Q: What is the target?

A: It is a DUF4177 domain-containing protein from Hoylesella, possibly just one domain of it. The site is a strand near its N-terminus, together with nearby loops.

Q: The target sequence is: MQQKVITIAKRFQAVDQYYLNLDSITKDINDKGWIIKQIISTSFEHQPFGQEARYPVLAVTLLIEHP

The starting binder, a nanobody, is: DVQLVESGGGLVQAGGSLRLSCAASGFTFSNVNMYWGRQAPGKGREWVSGINSSGSKTAYASSVKGRFTISRDNAKNTLYLQMNNLKPEDTALYYCVKQDTDDDDDDDDGIYYFYWGQGTQVTVSS

Structure prediction before any mutation:
Amino acid sequence: MQQKVITIAKRFQAVDQYYLNLDSITKDINDKGWIIKQIISTSFEHQPFGQEARYPVLAVTLLIEHP
Amino acid sequence: DVQLVESGGGLVQAGGSLRLSCAASGFTFSNVNMYWGRQAPGKGREWVSGINSSGSKTAYASSVKGRFTISRDNAKNTLYLQMNNLKPEDTALYYCVKQDTDDDDDDDDGIYYFYWGQGTQVTVSS
Repeated sequence: MQQKVITIAKRFQAVDQYYLNLDSITKDINDKGWIIKQIISTSFEHQPFGQEARYPVLAVTLLIEHP
Repeated sequence: DVQLVESGGGLVQAGGSLRLSCAASGFTFSNVNMYWGRQAPGKGREWVSGINSSGSKTAYASSVKGRFTISRDNAKNTLYLQMNNLKPEDTALYYCVKQDTDDDDDDDDGIYYFYWGQGTQVTVSS
């Protein structure tokens, strides 16, 4: 059993609806043999990584586990 | 196997300095953007600083700009964070963060994956 913490960040563009599709992300994680154990945090901000962004970034931090 | 091992944390008085290191292995360090993140007690994880693969571009959260300096030594596979003029609000678990370059797709949808290390504790006393 192995655990990792990852962040998945979506940078939006002008025409986007501001959401993150967790179903597709979960499928990608599961296809690689990992299971999402916990959502640790979420954030929504215009200046990710100290850079100004015209549109916000949605970030989800996950605890994942390889059984 | 990707490994990120942080060190250099500790207890320091306000106004003091610490230098954090992150030893990286299991990937080509010089091809990867690297970051520092932190998590203060009772708060979510936040990005602190970032540096591109060559080290030619750096970025900082507004709360640390002018006090913290990110750097990297690609010959030693090591990421650094020099923290000066430390404040009690800088108290946190500090993490080395790797951007994923082996994603199944390019980042066409604007989705990026980041992997966090185990962290090193920094405690700033007033």

How do they meet?

A: All structures and binding effects here are predictions from modelled interfaces, not measurements. Numbering is sequential along each chain, not by an antibody scheme. Binder G110, Y112, F114 and W116 form backbone hydrogen bonds with target R11, A9, T7 and V5, pairing strand to strand. Binder Y35, W47 and F114 meet the target's F49.

Q: D108 in the binder's CDR3 has no lasting target contact. Would the binder bind better or worse after D108->G?

A: Neither, the prediction is similar. Glycine makes no contact either, and the starting sequence stays the working design.

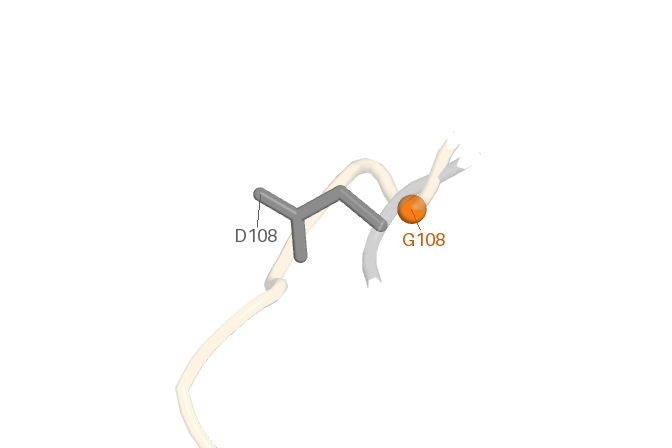
D108->G, with no target residue near enough to draw; close-ups show old side chains gray, new ones orange and target residues blue. Only one of the repeated predictions is pictured each time, with dashes for its possible hydrogen bonds; the text goes by what most predictions agree on, which may be fewer bonds.

Q: Binder Y112 pairs with the backbone of target A9. Is the Y112->V design a stronger or weaker binder?

A: It is predicted to be about on par. Binder D109 loses a hydrogen bond to target K10, but valine keeps the A9 pairing, which needs only backbone atoms.

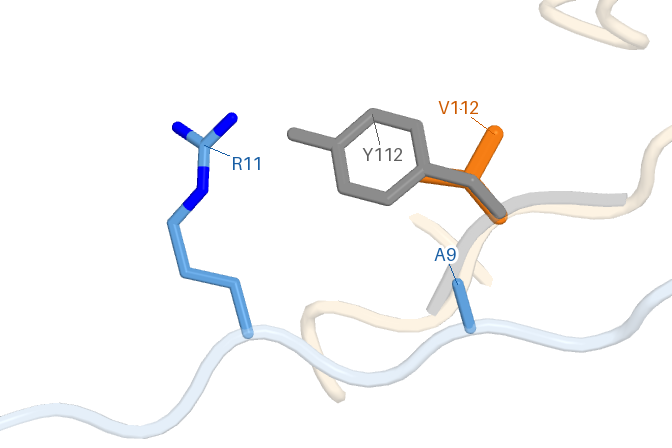
Y112->V beside target A9 and R11.

Q: Binder D109 hydrogen-bonds to target K10, and binder G110 to target R11. How should D109->E with G110->D rank against the working design?

A: Level with it, as modelled. E109 only grazes K10, while D110 keeps the backbone bond and leans against R11. The loss and gain may cancel.

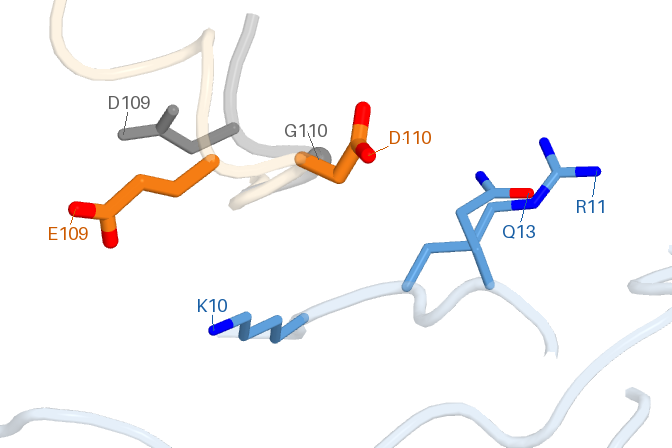
D109->E and G110->D near target K10, R11 and Q13.

Q: Binder Y35 and F114 both touch target F49, and F114 also pairs with and rests against target T7. Would Y35->L with F114->Y help or hurt?

A: Predicted binding is similar. The binder shifts, with its L35 and A59 meeting target P48. Contacts with F49 and the D109 bond to K10 are lost, but Y114 still holds T7, so a similar ring seems acceptable there.

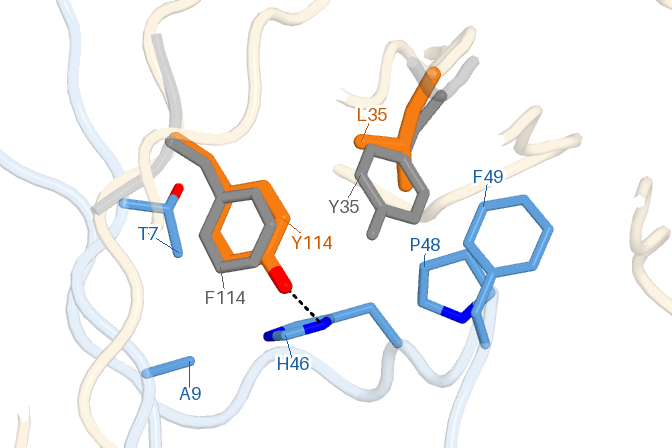
Y35->L and F114->Y with target T7, A9, H46, P48 and F49.

Q: Binder Y113 lies against target I8. Is the Y113->M design stronger or weaker?

A: Neither, by prediction. Methionine also covers I8, suggesting that this greasy contact needs no ring.

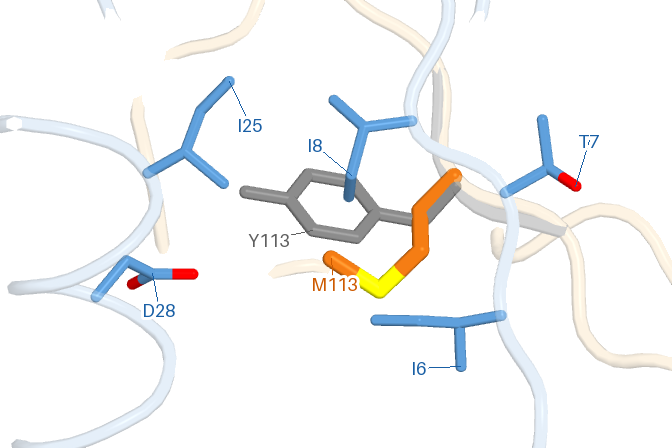
Y113->M among target I6, T7, I8, I25 and D28.

Q: Where should Y112->F rank, at the binder position paired with target A9?

A: Level with the working design in the predictions. Phenylalanine keeps the pairing and touches target R11, while binder D109 loses its bond to K10. The hydroxyl looks dispensable.

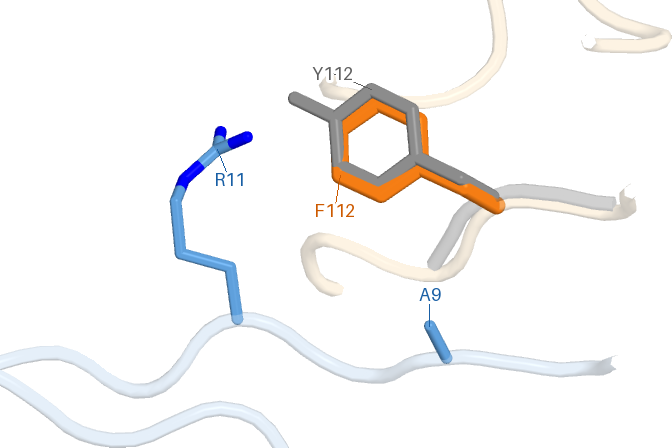
Y112->F beside target A9 and R11.

Q: Binder D109 has that backbone-mediated bond to target K10. Would binding be better or worse after D109->E alone?

A: It is expected to be similar. The longer side chain keeps the charge, and the bond survives.

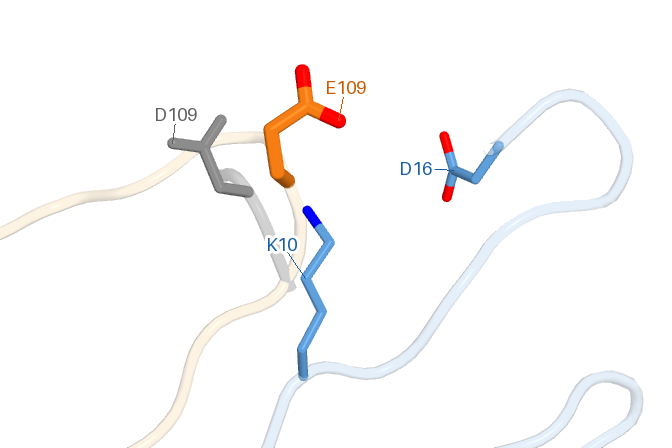
D109->E near target K10 and D16.

Q: Binder Y35 touches target F49, while binder D103 has no regular partner. Is Y35->I with D103->Y stronger or weaker?

A: About on par, as computed. Isoleucine still meets F49, plausibly replacing one hydrophobic contact with another, and Y103 finds no partner. Nothing has been carried forward so far.

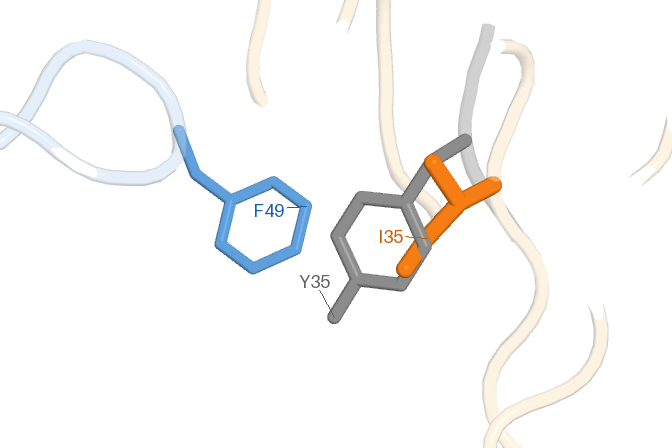
Y35->I next to target F49.

Q: Binder G110 pairs with target R11, and binder Y113 covers target I8. How should G110->P with Y113->I rank?

A: Above the working design in predicted binding, so both are kept. P110 preserves the R11 bond and rests against target Q13, while I113 just brushes target I6 and T7. Binder D109 trades its K10 bond for contact with target F12. Proline may stiffen the loop in a useful shape, but neither mutation can be credited separately.

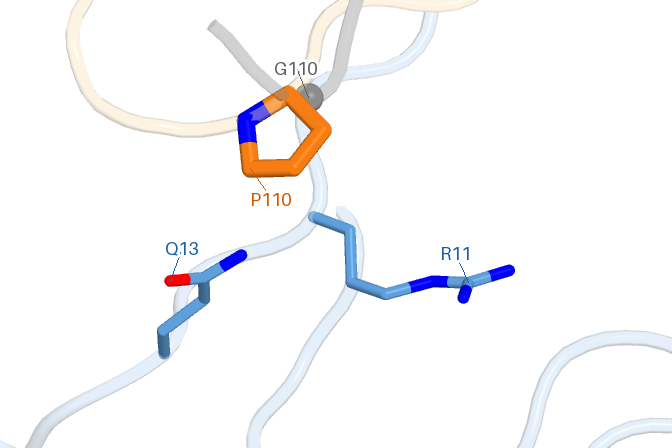
G110->P beside target R11 and Q13.

Q: Binder P110 now meets target R11 and Q13, and binder F114 holds target T7. Would the binder bind better or worse after P110->S with F114->H?

A: Worse, the models suggest, so both are dropped. The backbone bonds persist, but the snug contacts with Q13 and T7 go. The binder shifts: its N33 and N52 replace W47 at target F49, and its D1 and V2 release target K4. Either polar replacement could be responsible.

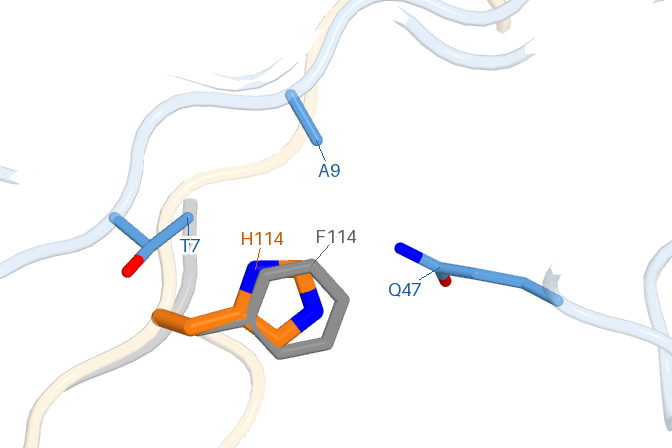
F114->H near target T7, A9 and Q47.

Q: Binder D108 still has no stable partner. In the present working design, is D108->G stronger or weaker?

A: Stronger by prediction, and it is carried forward. G108 merely skims target Q13, but binder D106 gains a salt bridge to target K10. The gain comes despite binder D104 nearing the like-charged target D28 and binder R45 leaving target V5. Glycine may let the acidic loop turn toward K10, a benefit that apparently depends on the earlier pair of mutations.

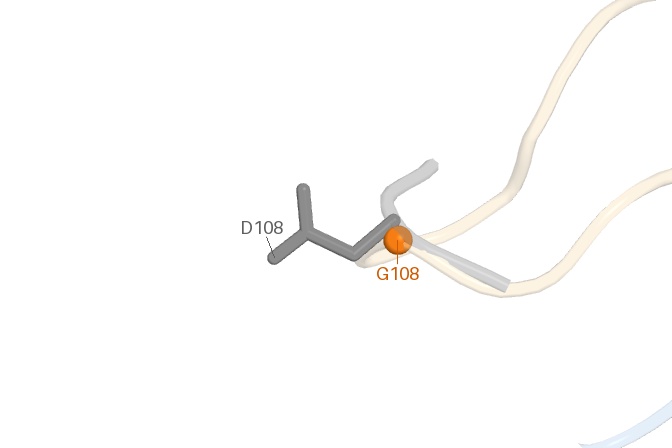
D108->G, with no target residue close enough to show.

Q: Binder Y35 sits against target F49. How should Y35->R rank?

A: Above the working design, as modelled, and it is kept. Arginine still meets F49, and its positive end could suit the aromatic face. Elsewhere, binder D107 gains a salt bridge to target K10, G108 hydrogen-bonds to target Q13, and R45 regains target V5. Binder D104 leaves target D28, while D106 loses close contact with target K10 and N21. The benefit may therefore be partly indirect.

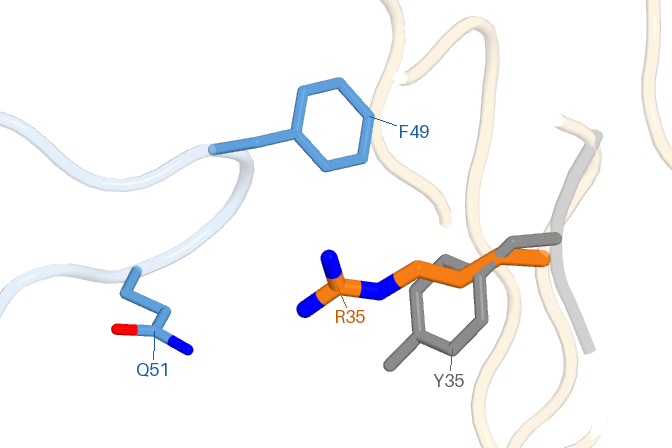
Y35->R beside target F49 and Q51.

Q: Binder F114 holds target T7, and binder Y115 lies against target I6. Would binding be better or worse after F114->D with Y115->F?

A: Far worse in the predictions, with no reliable binding arrangement to read contacts from. Swapping a ring for a charge in the paired strand is the likelier cause, though the two mutations are not separated. Both are discarded.

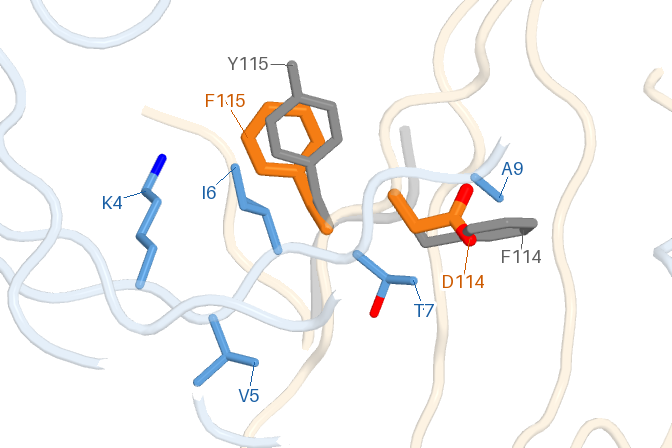
F114->D and Y115->F along target K4, V5, I6, T7 and A9.

Q: Is the design stronger or weaker with only F114->L, at that same contact with target T7?

A: It is predicted to be much weaker, so phenylalanine stays. Leucine keeps both the backbone bond and the side-chain contact, and binder Y112 even settles against target A9. The contacts do not explain the drop; perhaps a broad, flat ring fills this space in a way leucine cannot.

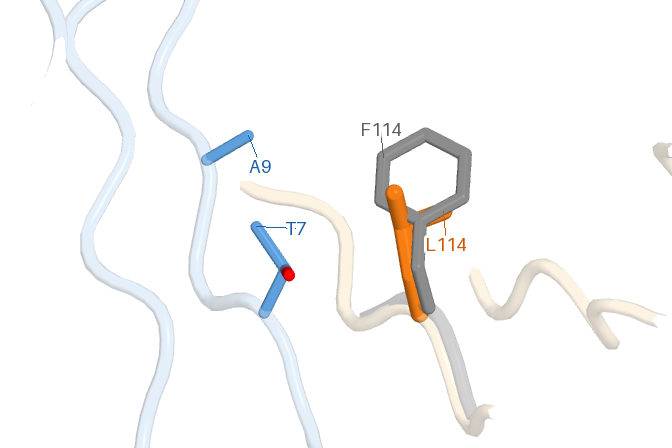
F114->L beside target T7 and A9.

Q: N52, in the binder's CDR2, makes no persistent target contact. Where should N52->G rank?

A: Level with the working design, by prediction. Glycine also stays clear of the target, and the mutation is not kept.

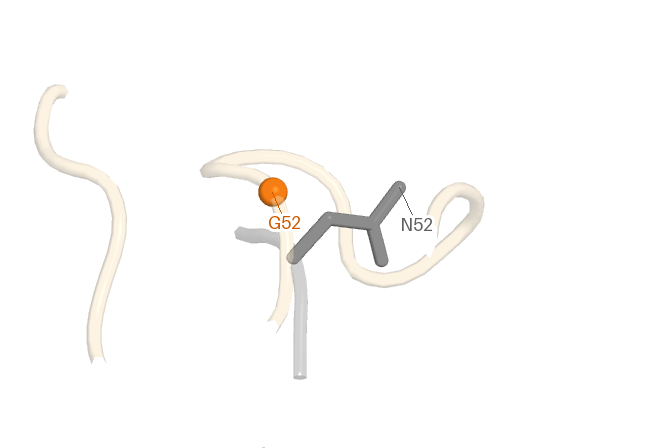
N52->G, with no target residue within drawing range.

Q: Binder R35 touches target F49, and binder Y112 pairs with target A9. Would R35->L with Y112->V improve or weaken binding?

A: Predicted binding is far worse, and both are dropped. L35 loses hold of the target, V112 keeps its pairing, and binder W47 gains target P48. Losing arginine is a plausible cause, but both replacements were tolerated in earlier designs, so the surrounding sequence seems to matter and the blame is uncertain.

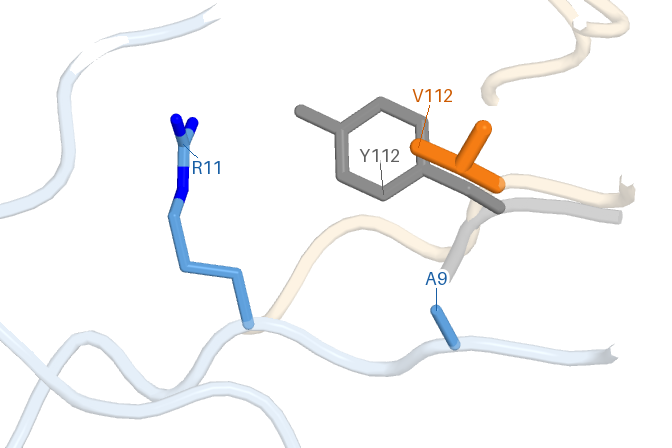
Y112->V next to target A9 and R11.

Q: Binder D100 has no consistent target contact. Is the D100->E design stronger or weaker?

A: About on par, as computed. Glutamate keeps the charge and likewise finds no partner, so the working design stands.

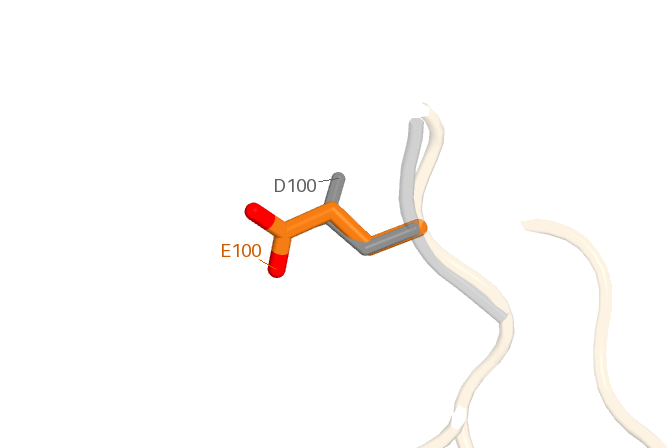
D100->E, with no target residue nearby to draw.

Q: Which design is best overall?

A: The one carrying Y35->R, D108->G, G110->P and Y113->I. It is predicted to bind far better than the start, with a confidently modelled interface.

Its sequence is: DVQLVESGGGLVQAGGSLRLSCAASGFTFSNVNMRWGRQAPGKGREWVSGINSSGSKTAYASSVKGRFTISRDNAKNTLYLQMNNLKPEDTALYYCVKQDTDDDDDDGDPIYIFYWGQGTQVTVSS

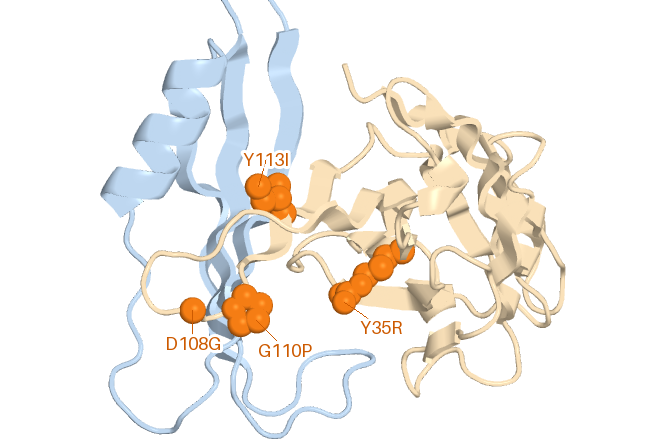
The final complex, with the target pale blue, the binder pale orange and side chains that differ from the start as orange spheres.

Q: What does this target want from a binder?

A: The predictions favor a strand pairing with target V5, T7, A9 and R11 through binder positions 116, 114, 112 and 110. They favor phenylalanine at 114, with Y115 and W116 covering target I6 and V5. Positions 112 and 113 tolerated several hydrophobic side chains, at least in the starting sequence.

Near target K10 and Q13, they favor proline at 110 together with isoleucine at 113, then glycine at 108, with binder D105 and D107 forming salt bridges to K10. Target F49 is best met by binder R35, alongside W47 and A59, while binder D1 and V2 hold target K4.

They argue against leucine at 114 and, less certainly because other mutations came along, against histidine or aspartate there or giving up R35. A mutation that looks neutral in one design may matter in another.